The binder covers a patch on a bacterial SnoaL-like domain-containing protein, made up of the exposed face of a helix near the N-terminus, the loop that follows it and a neighbouring strand. The starting design is a 65-residue minibinder that meets this surface with two helices and the loop between them.

Target sequence: MNTTVADEPVDVARRYVAAFNGGDVDAMAACFTDSGSILDGMAPHLWQGATAPRDWYSDVMAESEHLGATGYFVELAAPAHNAVTGDDAYVVLPATMSFDLRGRRMVQTGASLTFALHRRGPSWLIAGWAWTKGAPAEPAVT

Starting binder sequence: MPRRRRLTPEEREEVFAKLRRFARRETAPDPRERRLVARIFSRGLQKRFGADDITDEEVDAVVDE

Here is the predicted structure of the unmutated complex.
Amino acid sequence: MNTTVADEPVDVARRYVAAFNGGDVDAMAACFTDSGSILDGMAPHLWQGATAPRDWYSDVMAESEHLGATGYFVELAAPAHNAVTGDDAYVVLPATMSFDLRGRRMVQTGASLTFALHRRGPSWLIAGWAWTKGAPAEPAVT
Amino acid sequence: MPRRRRLTPEEREEVFAKLRRFARRETAPDPRERRLVARIFSRGLQKRFGADDITDEEVDAVVDE
Repeated sequence: MNTTVADEPVDVARRYVAAFNGGDVDAMAACFTDSGSILDGMAPHLWQGATAPRDWYSDVMAESEHLGATGYFVELAAPAHNAVTGDDAYVVLPATMSFDLRGRRMVQTGASLTFALHRRGPSWLIAGWAWTKGAPAEPAVT
Repeated sequence: MPRRRRLTPEEREEVFAKLRRFARRETAPDPRERRLVARIFSRGLQKRFGADDITDEEVDAVVDE
């Protein structure tokens, strides 16, 4: 029995975020093409090439240490857009990000992740993603 | 070659607590995909402790609760 789930582009996006939430950069990189791109609100804003997801993650960890932020977690909603054209896909997922800062849980609502994916054989790989910031992060309501 | 260590009971409880929260919030409609993303998440958490004790079967059981 084949243990691999049949791939949909949206499922690859979900697996990438699960790897991020678990802190597994190798699993994150495995979801990417070998020349992908990342656009994010954190400087330098654009990461490209074979090491893009690893470089982005390294920069996230360095920034989090500088800010004193920990426990980043991204929760995805159902896709707002999910389109496939031949071997290319465009998936937009609303996102909520949370993290710990100085003993408080902070939450950013209203963000989204936009993925471009490319099919290689039976599998989809991330060609790139962009994070669109939502509202400024606020302490979680009790 | 470093060997993977075992999780302490406290570390194991922490991973399962996080996994249950993850599973309750996962919106993938396909139960096989829900299990797969949970396994990925669990593997990542265990790596932080240098461990891999929690089996896929144990993860699936949490997802299927």

None of these binders has been made or assayed, and all structures and effects on binding are computed. Each step applies one or more replacements to the reference, meaning the best design up to that point.

## Step 1: Glu33Ile

Glu33Ile is predicted to destabilize the complex greatly. Glu33, in the binder's second helix, forms a salt bridge with target Arg15, although it also lies near the like-charged Asp11. Isoleucine rests against target Val5 and Asp11 but gives up Arg15, and the lost charge pair probably outweighs the relief from repulsion. The starting design remains the reference.

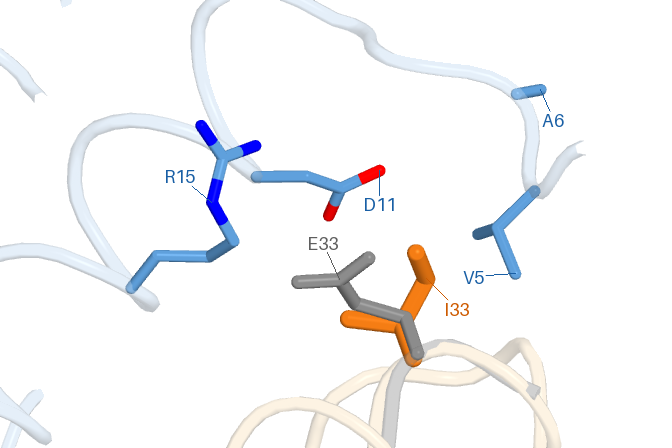
Glu33Ile, with the old side chain in gray, the new one in orange, and target Val5, Ala6, Asp11 and Arg15 in blue. Throughout, dashed lines are the polar contacts of just the one model drawn; the text follows the consensus of the predictions, so the two can differ.

## Step 2: Leu36Met

The second-helix replacement Leu36Met sharply weakens predicted binding. Leucine lies against target Arg15, whereas the methionine variant cannot be placed reliably on the target. The contacts do not explain so large an effect from so mild a change.

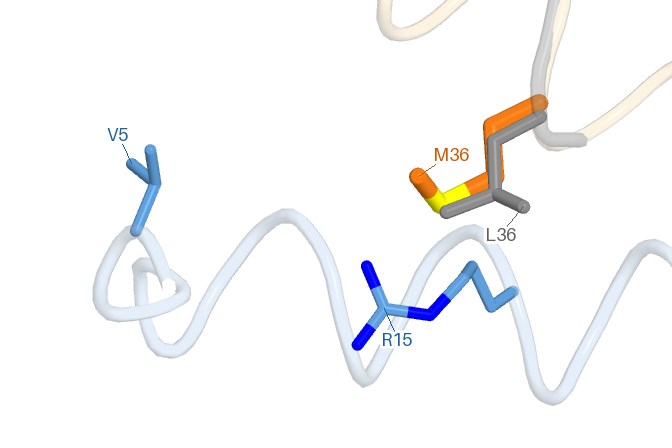
Leu36Met beside target Val5 and Arg15.

## Step 3: Leu36Glu

Predicted affinity for the Leu36Glu variant goes up. Glutamate lies along target Arg15 as leucine does, while binder Glu33 loses its close packing with that arginine but keeps the salt bridge. A negative side chain plausibly suits this positive neighbour better than a hydrocarbon does. The variant becomes the reference.

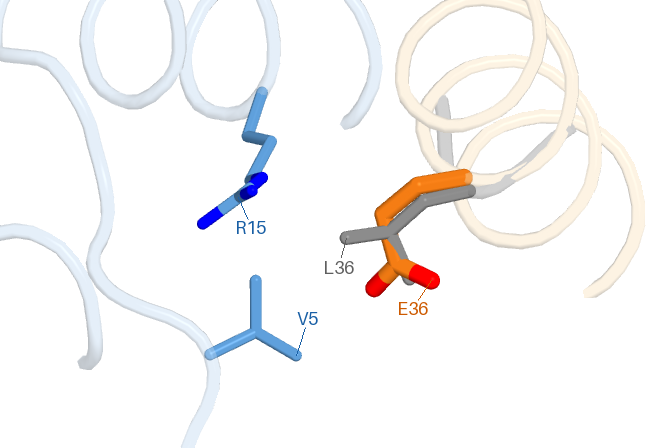
Leu36Glu beside target Val5 and Arg15.

## Step 4: Phe22Tyr, Glu33Ile, Leu45Val, Asp53Gly

Together, these replacements are predicted to stabilize the complex. Tyr22, in the first helix, stays against target Phe73 and exchanges contact with Ala18 for a hydrogen bond to Asn21. Val45 keeps the backbone hydrogen bond to target Gly22 and now also nestles against it. Ile33 touches target Ala6 and Asp11, and loop position 53 has no lasting contact before or after. Binder Lys18 and Arg21 gain contact with target Phe73, while binder Arg25 lets go of target Glu75.

No single replacement can take the credit. In this design, however, binder Glu36 forms a salt bridge with target Arg15, which may be why Glu33Ile is tolerated here and not in step 1. All four replacements carry forward into the reference.

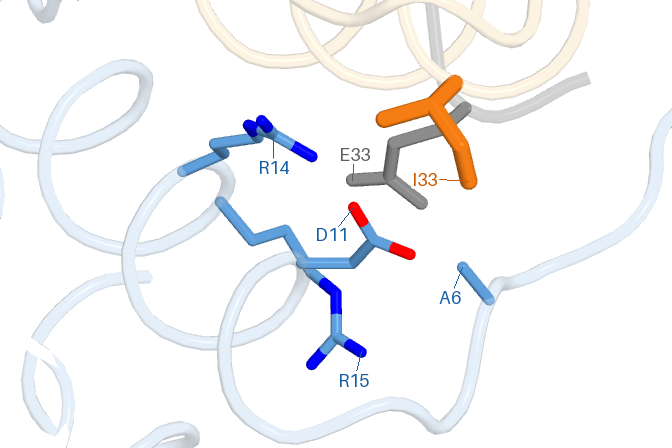
Glu33Ile among target Ala6, Asp11, Arg14 and Arg15.

## Step 5: Tyr22Leu, Thr27Asp, Phe41Gln, Lys47His

Spread over both helices and the loop, these replacements greatly weaken predicted binding and leave no dependable model of the complex. In the reference, Phe41 sits against target Asn21, Gly22 and Phe73, Lys47 pairs with target Asp24 and Asp26, and Thr27 makes a backbone hydrogen bond to target Arg14. Losing the Phe41 ring, the Lys47 charge or the Tyr22 hydroxyl could each contribute.

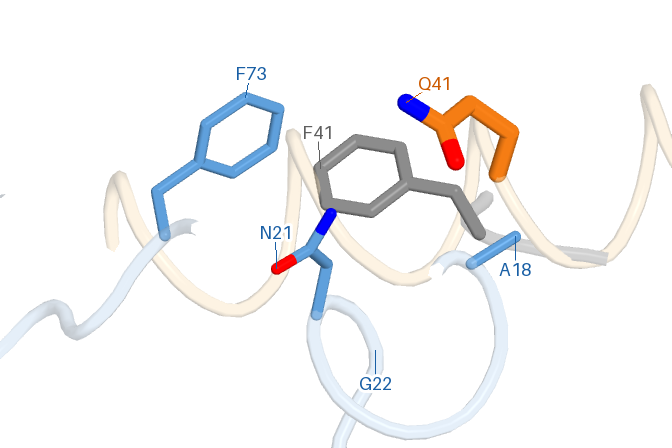
Phe41Gln with target Ala18, Asn21, Gly22 and Phe73.

## Step 6: Arg21Glu, Glu26Asn, Ala38Ser, Val45Leu

Predicted affinity for this variant goes down. Binder Arg21 leans on target Phe73 and forms a salt bridge with Glu75, while glutamate does neither and may be repelled. Leu45 keeps the backbone bond to target Gly22 without valine's close fit, and binder Tyr22 loses its hydrogen bond. Positions 26 and 38 have little contact to lose, so the charge reversal is a likely contributor, though it is not isolated.

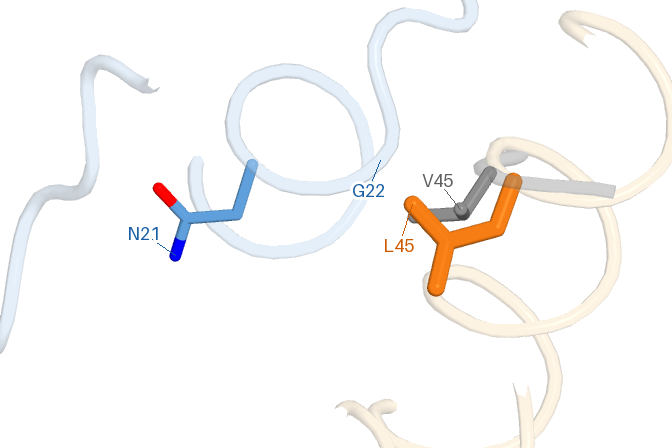
Val45Leu next to target Asn21 and Gly22.

## Step 7: Phe41Trp

Phe41Trp is predicted to destabilize the complex. Tryptophan still touches target Asn21 but loses phenylalanine's contacts with Gly22 and Phe73. Binder Lys18 and Arg21 also come away from target Phe73. The larger ring apparently fits less well between the target's helix and strand.

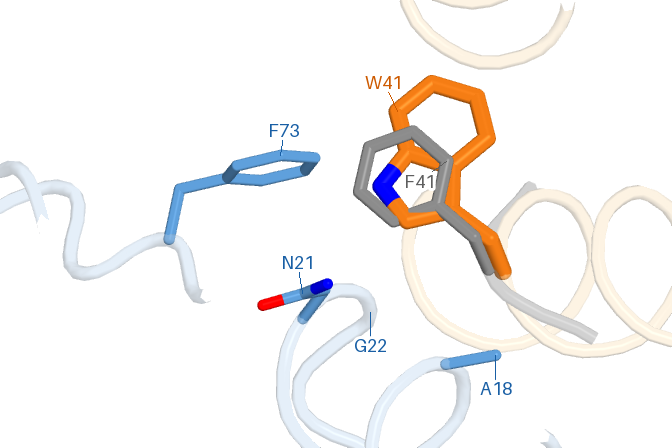
Phe41Trp with target Ala18, Asn21, Gly22 and Phe73.

## Step 8: Arg21Glu, Glu26Gln, Ala28Asp, Ile33Met

These replacements in and around the binder's loop weaken predicted binding by a wide margin. Glu21 again loses arginine's hold on target Phe73 and Glu75, Gln26 makes no lasting contact, and Met33 keeps target Asp11 but not Ala6. Where Ala28 rests on target Arg14, aspartate forms a salt bridge, but it also comes near target Asp11. That repulsion may offset the new charge pair.

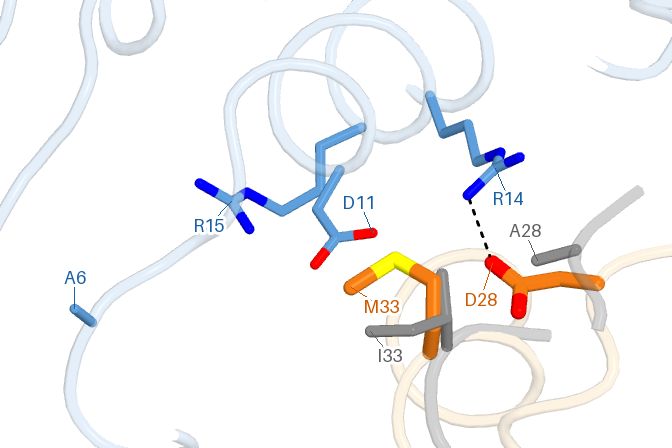
Ile33Met and Ala28Asp with target Ala6, Asp11, Arg14 and Arg15.

## Step 9: Arg21His, Tyr22Leu, Glu36Val, Arg39His

Predicted affinity for this variant falls steeply. His21 offers target Glu75 a hydrogen bond in place of a salt bridge. Leu22 still touches target Phe73 but cannot bond to Asn21, and Val36 meets target Arg15 with no charge to pair with it. Position 39 stays out of steady contact. The loss of several polar interactions probably adds up.

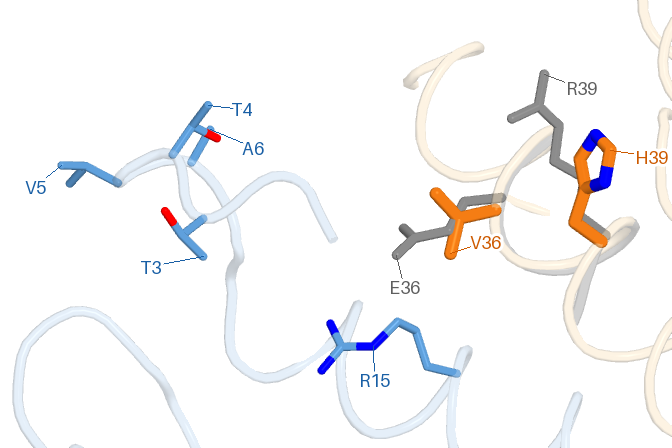
Glu36Val and Arg39His with target Thr4, Val5, Ala6 and Arg15.

## Step 10: Ala28Ile, Glu36Asp, Phe41Ile, Gly44Gln

The computed outcome of these replacements is a far less stable complex, with no trustworthy placement of the binder. They remove the ring at 41, shorten the acid that pairs with target Arg15, and enlarge two small residues. One of these, Gly44, just grazes target Gly22 and Asp24 in the reference, so crowding there is one possible cause.

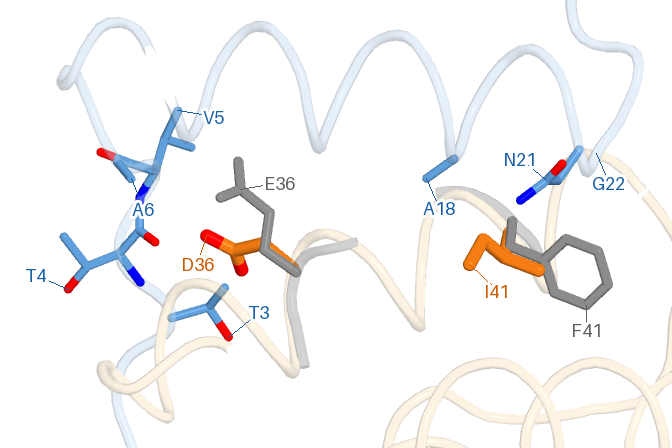
Phe41Ile and Glu36Asp, with the variant laid onto the reference pose, near target Val5, Ala18, Asn21 and Gly22.

## Step 11: Arg21Met, Ala28Ile, Pro29Arg, Glu36Asp

This set of helix and loop replacements greatly weakens predicted binding. Ile28 still touches target Arg14, and Asp36 retains the salt bridge to target Arg15. Met21, however, loses target Phe73 and Glu75, Arg29 lacks proline's light touch on target Arg14, and binder Tyr22 loses its hydrogen bond. A looser grip on the strand and a more flexible loop are both plausible causes.

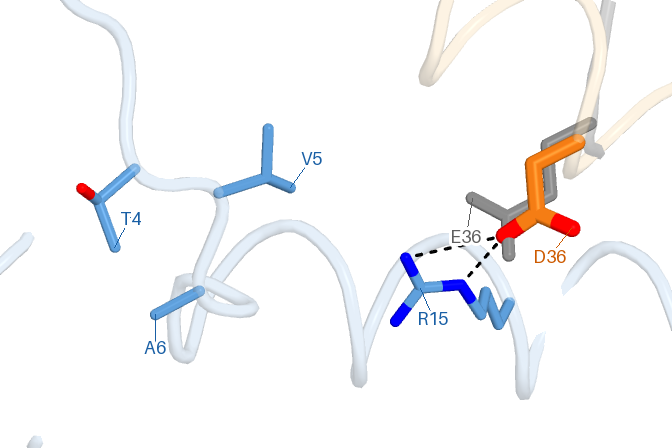
Glu36Asp with target Thr4, Val5, Ala6 and Arg15.

## Step 12: Val37Ala

Predicted affinity for the Val37Ala variant drops sharply. Valine, in the second helix, fits against target Arg14, Arg15 and Ala18, whereas alanine only brushes Ala18. Removing two methyl groups probably leaves a gap in the middle of the interface, where valine covers the nonpolar stems of the arginines.

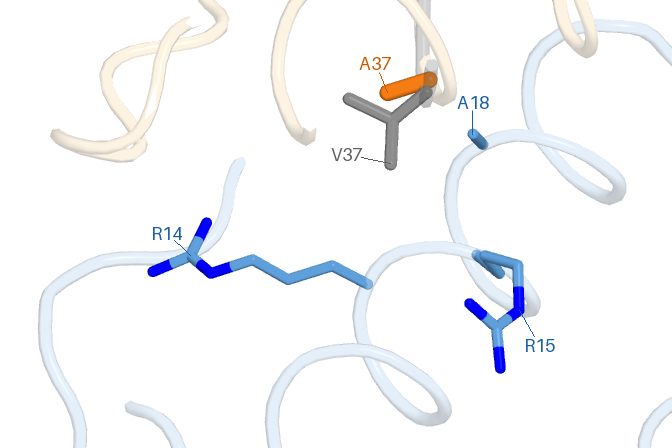
Val37Ala facing target Arg14, Arg15 and Ala18.

## Step 13: Glu26Phe, Ile33Tyr, Arg35Leu, Lys47Tyr

These replacements are predicted to destabilize the complex severely, and the binder's position becomes uncertain. Tyr47 cannot reproduce lysine's salt bridges to target Asp24 and Asp26, and Tyr33 may be too bulky beside target Ala6 and Asp11. Binder positions 26 and 35 make little or no contact in the reference, but the four effects cannot be separated.

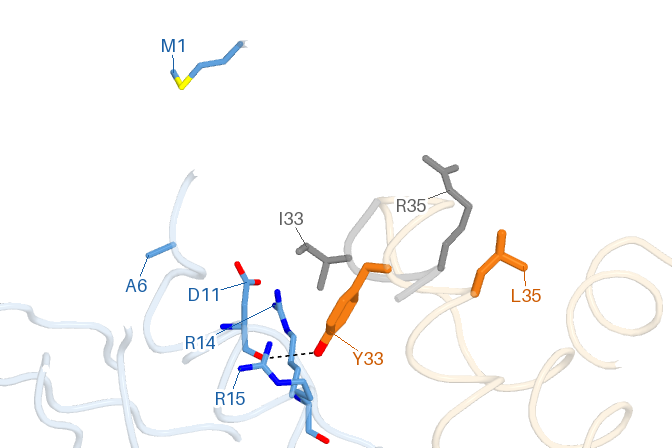
Ile33Tyr and Arg35Leu with target Ala6, Asp11, Arg14 and Arg15.

## Step 14: Arg21Lys, Pro29Arg, Ile40Lys, Arg48Lys

These replacements, all to basic residues, greatly weaken predicted binding, and no reliable arrangement emerges. In the reference, Ile40 covers target Arg15, Ala18 and Ala19, while Arg48 only skims the surface around target Gly22. Lysine at 40 would put a positive charge against two alanines and an arginine. That mismatch is a likely cause, although it is not tested alone.

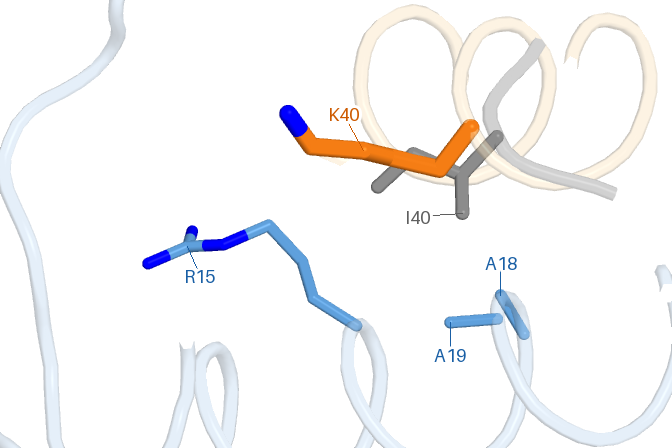
Ile40Lys facing target Arg15, Ala18 and Ala19.

## Step 15: Gly44Asn

Predicted affinity for the Gly44Asn variant goes far down, and the complex cannot be modelled with confidence. Gly44 lies where the binder's second helix passes target Gly22 and Asp24. Its faint contact may reflect an approach too close to admit a side chain.

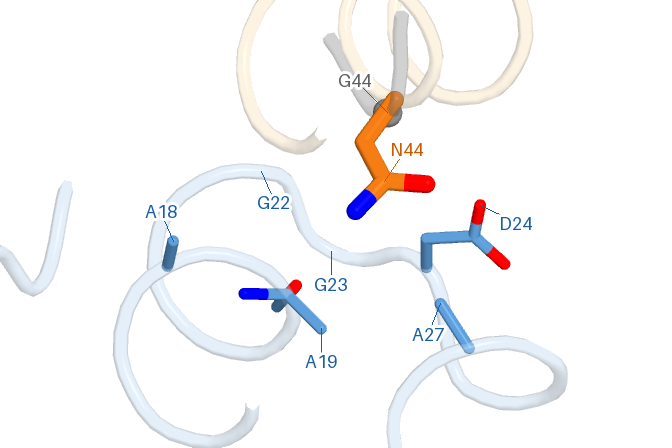
Gly44Asn, with the variant laid onto the reference pose, near target Ala19, Gly22, Gly23 and Asp24.

## Step 16: Gly44Glu

Gly44Glu is predicted to destabilize the complex greatly, leaving the binder without a well-defined position. Glutamate may be repelled by target Asp24, but neutral asparagine also fares badly, so lack of room is the simpler inference.

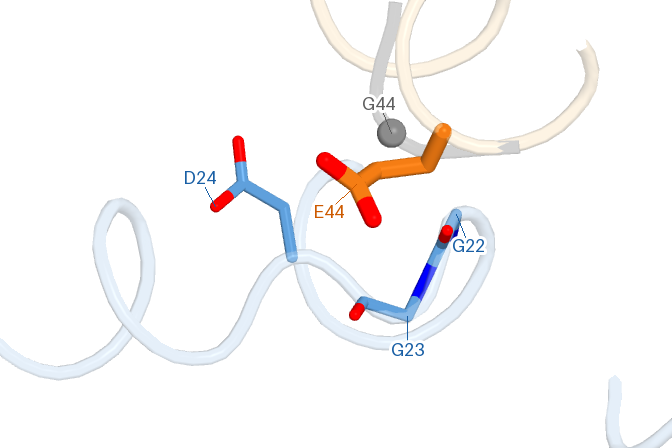
Gly44Glu beside target Gly22, Gly23 and Asp24.

## Step 17: Tyr22Asp

The first-helix replacement Tyr22Asp sharply weakens predicted binding. Aspartate still touches target Phe73 but lacks tyrosine's hydrogen bond to Asn21, and binder Lys18 and Arg21 lose contact with target Phe73. A short, charged side chain seems a poor partner for that aromatic ring.

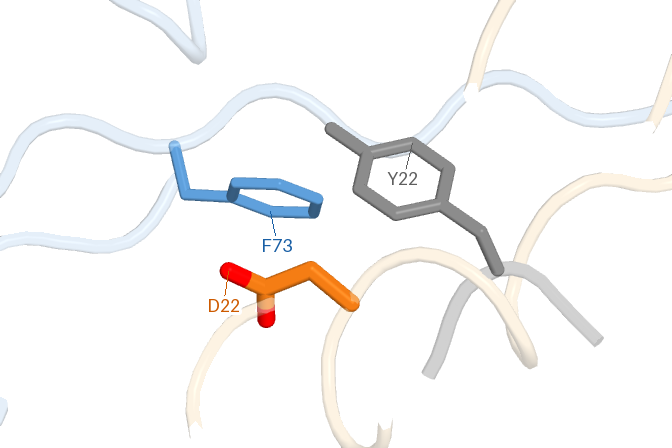
Tyr22Asp near target Phe73, with the old binder laid onto the new pose.

## Step 18: Ala28Tyr

Predicted affinity for the Ala28Tyr variant falls steeply. Alanine tucks against target Arg14, whereas tyrosine finds no lasting contact. The binder shifts, and its Lys18 and Arg21 leave target Phe73, suggesting that the loop cannot hold so large a ring in its original position.

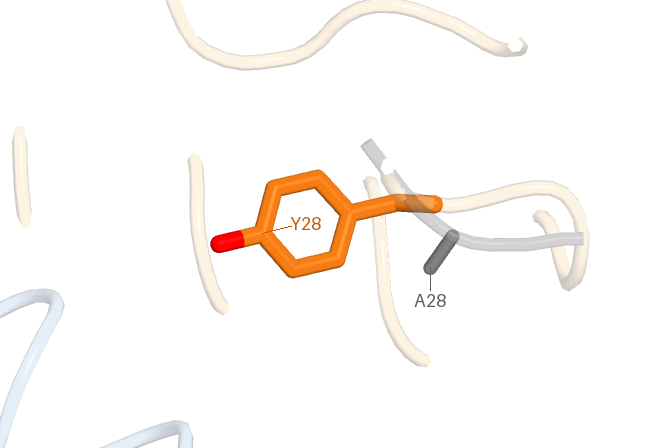
Ala28Tyr, with the old binder laid onto the new pose and no target residue close enough to draw.

## What the predictions favor

The best design is the reference set in step 4, which carries Phe22Tyr, Glu33Ile, Leu36Glu, Leu45Val and Asp53Gly. It is predicted to bind far better than the starting design, and its interface is modelled with confidence.

Final binder sequence: MPRRRRLTPEEREEVFAKLRRYARRETAPDPRIRREVARIFSRGVQKRFGADGITDEEVDAVVDE

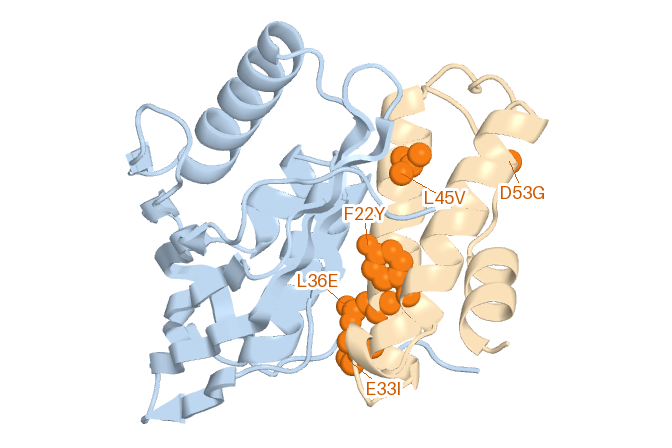
The whole final complex, with the target in pale blue, the binder in pale orange and the side chains that differ from the start as orange spheres.

The predictions favor a closely fitted nonpolar centre, with binder Val37, Ile40 and Phe41 covering the target helix from Arg14 to Gly22. Size matters in both directions, since alanine at 37 and tryptophan at 41 each lower predicted affinity. Nearby, they favor glycine at 44, alanine at 28, and a tyrosine at 22 that reaches both target Phe73 and Asn21. Val45 adds a backbone hydrogen bond and a close fit at target Gly22.

Around this centre, the favored design complements the target's charges. Binder Glu36 pairs with target Arg15, binder Arg21 and Arg24 with target Glu75, and binder Lys47 with target Asp24 and Asp26. Isoleucine at 33 appears acceptable once position 36 supplies the acid. The evidence for binder positions 21, 40, 45 and 47 is less direct, because they change only alongside others.

The predictions argue against leaving target Arg15 without an acidic partner, adding a side chain at binder position 44, placing a large ring at 28, shrinking 37, or exchanging the aromatic ring at 22 for a short acid.